The target was a bacterial DUF2283 domain-containing protein, possibly just one domain of it.

Target sequence: MYPENSKTNVVINYDKKNDILYVSFGPPRPSYSVAEIDDVFIMKDIVTQEYSGLKILDFLERLNDGSLRDLNLPFCFDFEELEREFKRNCNCNSNN

Starting antibody Fv, numbered sequentially along each chain: VH: QVQLVQSGAEVKKPGASVKVSCKASGYTITDHPMSWVRQAPGQGLEWMGVIINPDNTLYAQKLQGRVTMTTDTSTSTAYMELRSLRSDDTAVYYCARLNEYGLDVWGQGTTVTVSS VL: DIQMTQSPSSLSASVGDRVTITCRASEDVFYWLSWYQQKPGKAPKLLIYAADELETGVPSRFSGSGSGTDFTLTISSLQPEDFATYYCQQWFDLTTFGQGTKLEIK

Modelled complex:
């Protein structure tokens, strides 16, 4: 089962130390990884079995090279909007 | 009202198997995932796996290949079978119900002793 | 796997003391962290869920705080029946338990 409106309820949390972006579809929920596509882990809610989010390794590298937009997820997801939301919420450029 | 009642203590030799039962009452067993947790003497809690539903089970990586967890919905009973037992499998084995917030109901525990 | 590290591993305290036990996650678990109390010879008992929510029937001297990677269980005024081992558990990515904190009453 794929989320119908995953992009409208996205909660983002960035682990700067490890360069990992956590994407939650709605509030964070007890989850586990069901698949890995190019260091992007697809998460499901343990209880409901609905897709619950993404765990994106090496996020800044992939933001810079645009490779996230090439991912073939089992559901529709707007990476352009994710990248815009991340840039709006993060002062991640050390020299502007 | 919600209860999990486990089968009695077991003494086994190395190489044998053990199957622990966990009978649920006060709720429909398939409405909540069922986790299994073990605790060696004097040690902490070790998660073994979770039965999400009868067709979907996740196991701790260190136990893959040796453990099977099943549910019999007609008797409201969950089972955990651990094969090829070793002395370090001596532990108390618990079943515990997972709700959205954690393991809210626990069985009384089943002691399994593996000795030569 | 997300590692959960508790501090301290053990402590002794007197009745009436304020006690804090910490739990640190190797990765962000948001607020999906539970605390359990286990008395010798007994099954664990859920105390706190979602980092700071008190389970029904748990005395109000217990409280939880934190989010992300750093969590604290606090007992505001230690009672003799609080002698136990305390465990944290994350449910954000599968699950792992902390190694436990043994609390002894002087």
């Amino acid at each position: 089962m794929y989320p119908e409106n995953s992009k409208t309820n996205v909660v983002i949390n960035y682990d700067k130390k490890n360069d990992i972006l956590y994407v939650s579809f709605g509030p964070p929920r007890p989850s586990y990884s069901v698949a890995e596509i190019d260091d992007v882990f697809i998460m499901k809610d343990i209880v409901t079995q609905e897709y619950s989010g993404l765990k994106i390794l090496d996020f800044l590298e992939r933001l810079n090279d645009g490779s996230l937009r090439d991912l073939n997820l089992p559901f529709c997801f707007d990476f352009e909007e994710l990248e815009r939301e991340f840039k709006r919420n993060c002062n991640c450029n050390s020299n502007n | 009202q919600v209860q999990l009642v486990q089968s009695g203590a077991e003494v086994k030799k190395p190489g044998a198997s053990v199957k622990v039962s966990c009978k649920a009452s006060g709720y429909t067993i398939t409405d909540h995932p069922m986790s299994w947790v073990r605790q060696a003497p004097g040690q902490g809690l070790e998660w073994m796996g979770v039965i999400i539903n009868p067709d979907n089970t996740l196991y701790a990586q260190k136990l893959q290949g040796r453990v099977t967890m099943t549910t019999d919905t007609s008797t409201s009973t969950a089972y955990m079978e651990l094969r090829s037992l070793r002395s370090d499998d001596t532990a108390v084995y618990y079943c515990a119900r997972l709700n959205e917030y954690g393991l809210d109901v626990w069985g009384q525990g089943t002691t399994v002793t593996v000795s030569s | 796997d997300i590692q959960m590290t508790q501090s301290p591993s053990s402590l002794s305290a007197s009745v009436g003391d304020r006690v804090t036990i910490t739990c640190r996650a190797s990765e962000d678990v948001f607020y999906w962290l539970s605390w359990y109390q286990q008395k010798p010879g007994k099954a664990p008992k859920l105390l706190i869920y979602a980092a700071d929510e008190l389970e029904t029937g748990v005395p109000s001297r217990f409280s939880g705080s934190g989010s992300g990677t750093d969590f604290t269980l606090t007992i505001s005024s230690l009672q003799p029946e609080d002698f136990a081992t305390y465990y944290c558990q994350q449910w954000f990515d599968l699950t792992t338990f902390g190694q436990g904190t043994k609390l002894e009453i002087k």

All structures and binding changes here were computed, and none was confirmed by measurement.

The first round made light-chain F30L/L94I. F30, in CDR-L1, lay against target N13, Y22 and P28, while L94, in CDR-L3, touched Y32 and shared a backbone hydrogen bond with S31. Predicted binding fell, and the starting design stayed. L30 traded P28 for S24, I94 only grazed S31, and light-chain F92 and D93 lost their bonds to target S31 and K55. Isoleucine branches close to the backbone, which may have disturbed the loop's pairing with the target strand.

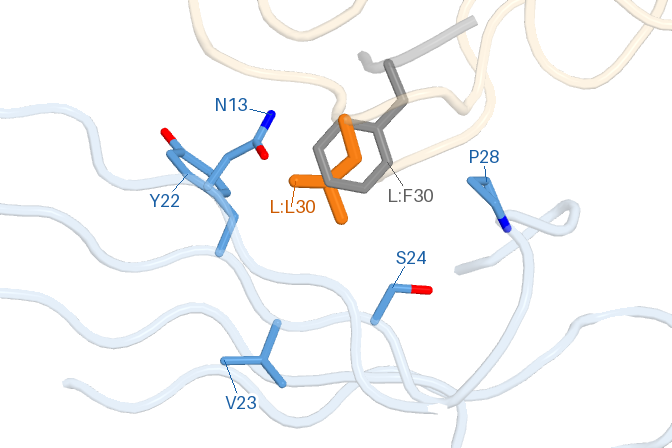
Light-chain F30L near target N13, Y22 and P28, with the old side chain gray, the new one orange and the target blue. Throughout, dashed lines are the polar contacts of just the one model drawn; the text follows the consensus of the predictions, so the two can differ.

Next came light-chain W32Y/D93I. W32 covered target P28, R29 and P30 and hydrogen-bonded to the P28 backbone; D93 touched M43 and formed a salt bridge with K55. The computed binding outlook was negative, and the pair was dropped. The complex could not be modelled reliably, so the cost of the smaller ring or lost charge remained conjecture.

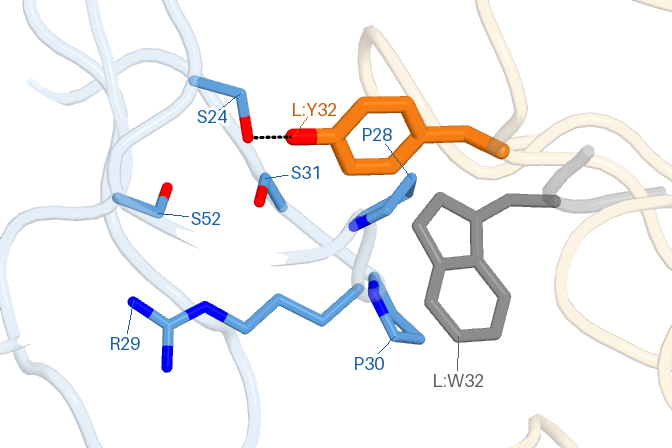
Light-chain W32Y near target P28, R29 and P30.

Round three combined heavy-chain L98I with light-chain F92V. L98, in CDR-H3, touched target I46, while F92 rested on Y22 and bonded to S31 through its backbone. Swapped into the running best, the pair impaired predicted binding and was discarded. Both side-chain contacts survived, but the S31 bond went, and light-chain W91 left I46. Either beta-branched replacement could have shifted the fit.

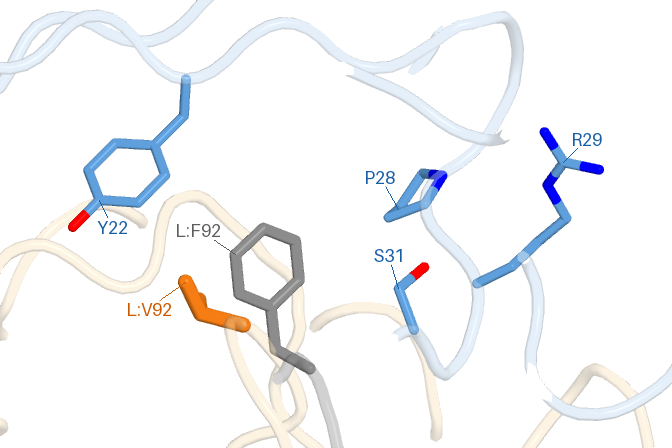
Light-chain F92V near target Y22 and S31.

Light-chain F30L was then made alone, replacing the ring against target N13, Y22 and P28. Predicted binding was essentially unchanged, so F30 stayed. Leucine held N13 and Y22, apparently enough here. The F92–S31 and D93–K55 bonds vanished as in round one, which pointed to L94I, rather than those losses, as that round's likely problem.

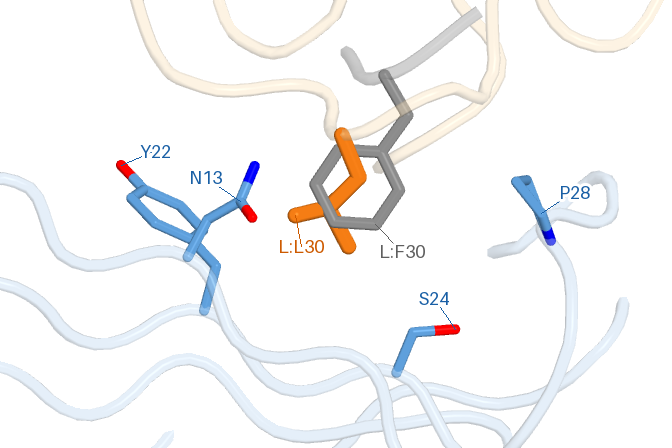
Light-chain F30L near target N13, Y22, S24 and P28.

Heavy-chain P33R replaced a CDR-H1 proline that sat against target V47. The computed outlook was neutral, and it was not adopted. Arginine hydrogen-bonded to the V47 backbone, but light-chain W91 lost its hold on target S31 and I46, so gains and losses may have cancelled.

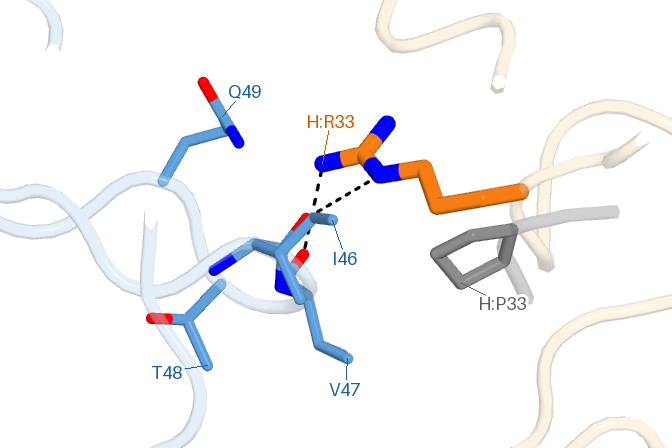
Heavy-chain P33R near target I46, V47 and Q49.

Heavy-chain P33L changed the same proline beside target V47. It boosted predicted binding and gave a new running best. Leucine reached both I46 and V47, and light-chain F92 picked up R29, although W91 lost its backbone bond to S31. Covering more of this exposed hydrophobic pair probably helped.

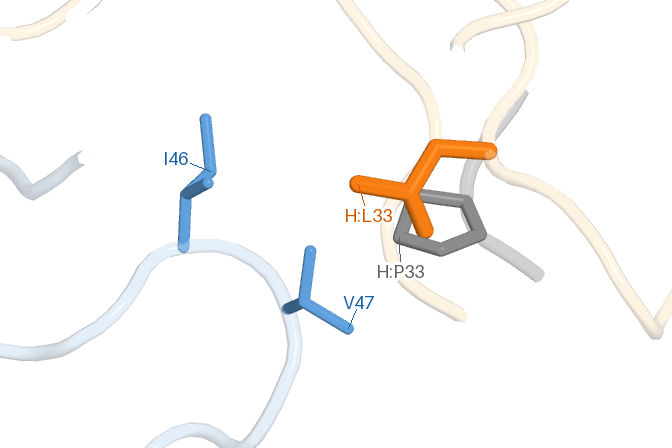
Heavy-chain P33L near target I46 and V47.

Round seven made heavy-chain N56L/L98Y. N56, in CDR-H2, hydrogen-bonded to target Q49, and L98 by now had no consistent contact. Predicted binding improved, and both mutations were carried forward. L56 leaned on Q49 without the hydrogen bond, and Y98 brushed P30, I46 and V47. Extra nonpolar coverage was a plausible reason, though neither mutation was tested alone.

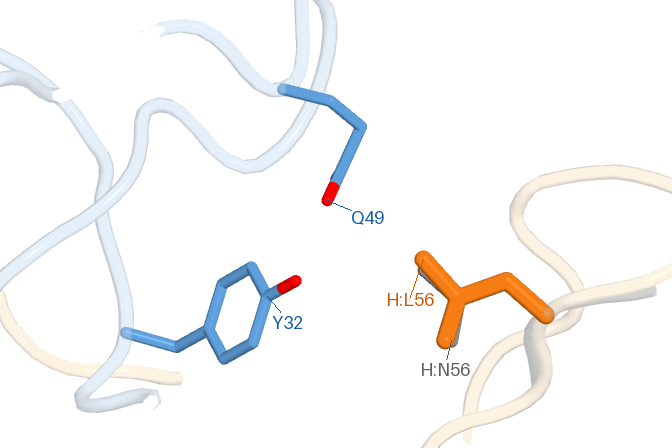
Heavy-chain N56L near target Y32 and Q49.

Heavy-chain L33W came with light-chain D28K. In this model L33 only skimmed target I46 and V47, and D28, in CDR-L1, touched Y22. The predicted effect was unfavorable, so neither was kept. W33 settled on I46 and V47, and K28 reached D15 and bonded to Y22 and the Y14 backbone. However, light-chain E27 lost its Y22 hydrogen bond and heavy-chain I52 left Q49, so the new contacts may have come at their neighbors' expense.

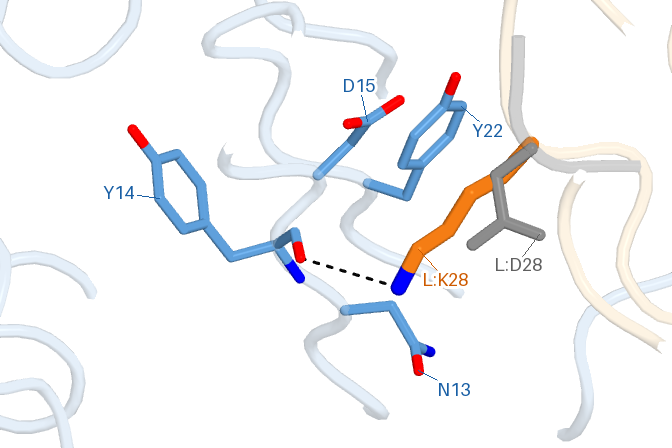
Light-chain D28K near target Y14, D15 and Y22.

Heavy-chain L58Q altered a CDR-H2 leucine lying on target Y32. Placed in the running best, it made little difference to predicted binding, and L58 remained. Glutamine still lay on Y32, suggesting that the ring would accept a polar partner of similar size.

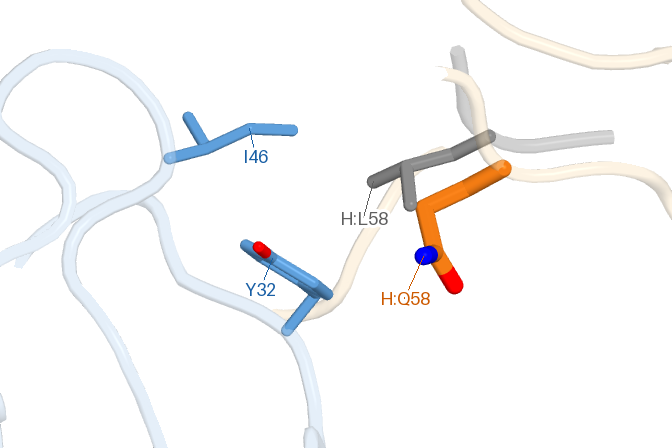
Heavy-chain L58Q near target Y32 and I46.

Round ten made heavy-chain L33Y/L56S, where L33 lightly touched target I46 and V47, and L56 met Q49. Predicted binding was reduced, and the running best stood. Y33 contacted V47 and hydrogen-bonded to its backbone, but S56 made no lasting contact and heavy-chain I52 left I46. Thinner nonpolar coverage may have outweighed the new bond.

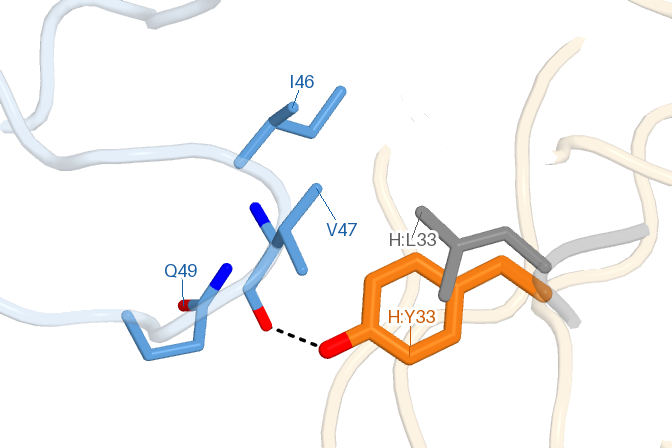
Heavy-chain L33Y near target I46, V47 and Q49.

Heavy-chain E100Y was paired with light-chain D28E. E100, in CDR-H3, touched target V47, and D28 touched Y22. The computed outlook was positive, and this became the running best. Y100 spanned P30 and V47 and hydrogen-bonded to D45, while heavy-chain Y98 settled onto V47 and E28 simply kept Y22. Replacing an acid near D45 with a hydrogen-bonding ring seemed the likelier cause, though it was not isolated.

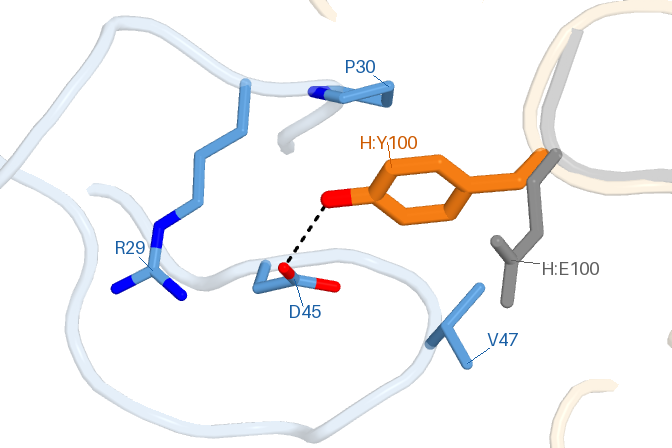
Heavy-chain E100Y near target P30, D45 and V47.

Heavy-chain L33P restored the original proline where leucine now lay on target I46 and V47. The swap left predicted binding about level, and L33 was retained. Proline scarcely reached V47, but heavy-chain L58 and light-chain W91 took up I46. With Y98 and Y100 also on this patch, leucine perhaps mattered less than before.

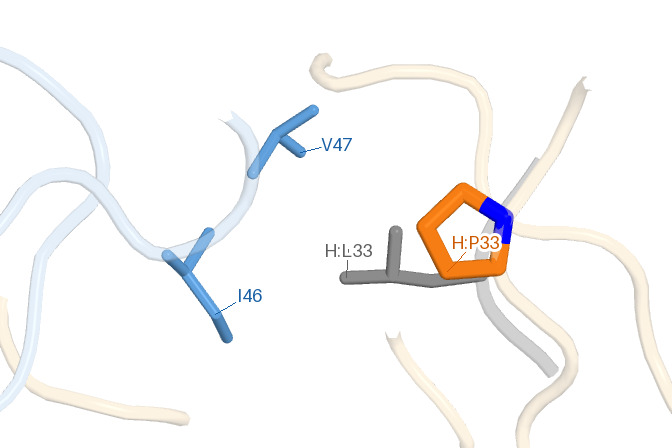
Heavy-chain L33P near target I46 and V47.

Light-chain E27S removed a CDR-L1 glutamate that hydrogen-bonded to target Y22 and formed a salt bridge with K55. Predicted binding hardly moved, and E27 stayed. Serine made only glancing contacts with D15, N18 and Y22. The lost bonds may have been worth little because water competes for such groups.

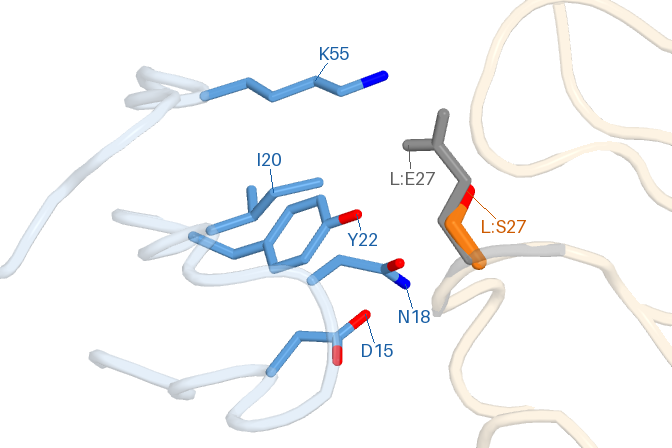
Light-chain E27S near target D15, N18, Y22 and K55.

Round fourteen made light-chain F30N/F92I. F30 touched target N13, Y22 and P28; F92 touched Y22, P28 and R29 and had its backbone bond to S31. The predicted effect was negative, and the pair was set aside. N30 kept only P28, while I92 kept everything except Y22. Uncovering Y22 at both positions at once was the likely cost.

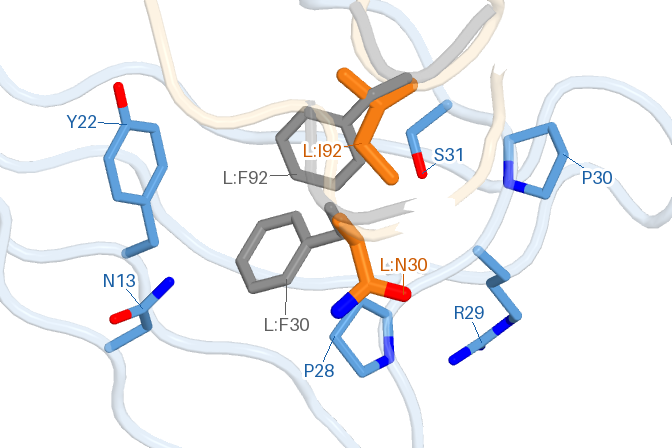
Light-chain F30N/F92I near target N13, Y22, P28 and R29.

Light-chain D93G/L94F followed. D93 met target M43 and K55, and L94 lay on Y32 with its backbone bonded to S31. Swapped into the running best, the pair severely impaired predicted binding and was dropped. Both new residues merely grazed S31, with the salt bridge, backbone bond and side-chain packing gone. A flexible glycine beside a bulky ring may have unseated CDR-L3.

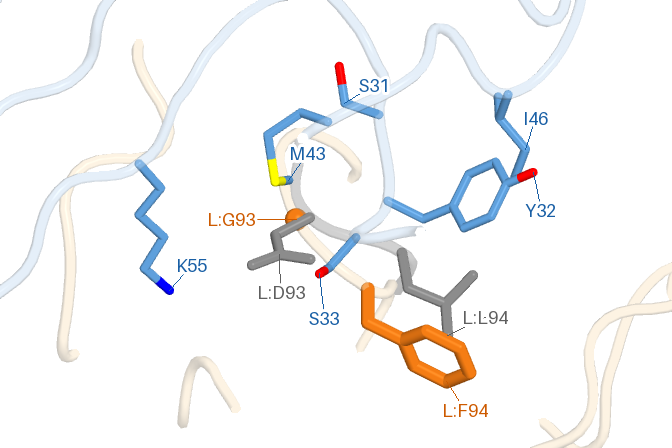
Light-chain D93G/L94F near target S31, Y32, M43 and K55.

Light-chain F92A removed the ring against target Y22, P28 and R29, at a position whose backbone bonded to S31. Predicted binding was about the same, and F92 stayed. Alanine made only faint contacts, but light-chain W91 gained a backbone bond to S31, possibly compensating. This hinted that round fourteen had suffered from F30N or from isoleucine's shape, more than from losing the F92 ring alone.

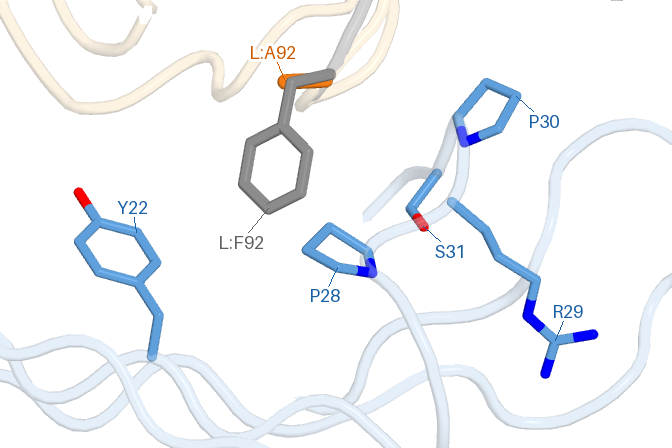
Light-chain F92A near target Y22, P28, R29 and S31.

The best design overall came from round eleven and carried heavy-chain P33L/N56L/L98Y/E100Y and light-chain D28E. Its interface was confidently modelled, and its predicted binding was far better than the start's.

Final sequence: VH: QVQLVQSGAEVKKPGASVKVSCKASGYTITDHLMSWVRQAPGQGLEWMGVIINPDLTLYAQKLQGRVTMTTDTSTSTAYMELRSLRSDDTAVYYCARYNYYGLDVWGQGTTVTVSS VL: DIQMTQSPSSLSASVGDRVTITCRASEEVFYWLSWYQQKPGKAPKLLIYAADELETGVPSRFSGSGSGTDFTLTISSLQPEDFATYYCQQWFDLTTFGQGTKLEIK

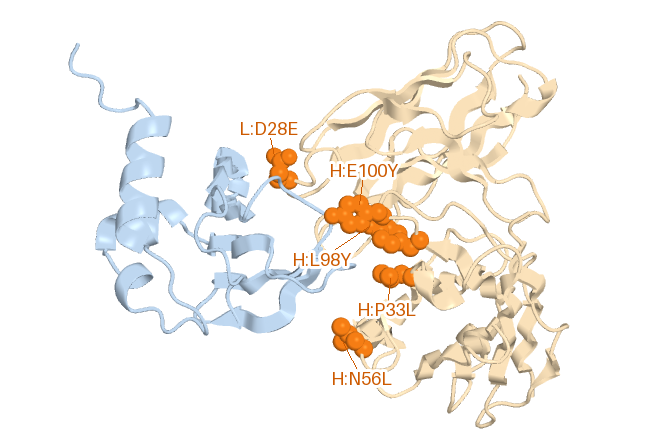
The final complex, with the target pale blue, the binder pale orange and side chains that differ from the start as orange spheres.

For this target, the predictions favored covering I46, V47 and P30 with heavy-chain hydrophobic side chains: leucine at 33, tyrosine at 98, and a tyrosine at 100 that also bonded to target D45. Heavy-chain L56 came with a gain but had no clear final contact, and 58 tolerated glutamine.

On the light chain, they favored phenylalanine or leucine at 30 against target N13 and Y22, W32 on the P28–P30 loop, and D93 and L94 beside target K55, S31 and Y32. Every variant that changed light-chain 93 or 94 fared worse, although always with a second mutation. The side chains of light-chain E27 and F92 were each dispensable despite their contacts.

Also disfavored, again only within pairs, were large aromatics at heavy-chain 33, serine at heavy-chain 56, lysine at light-chain 28, asparagine at light-chain 30 and beta-branched residues at light-chain 92.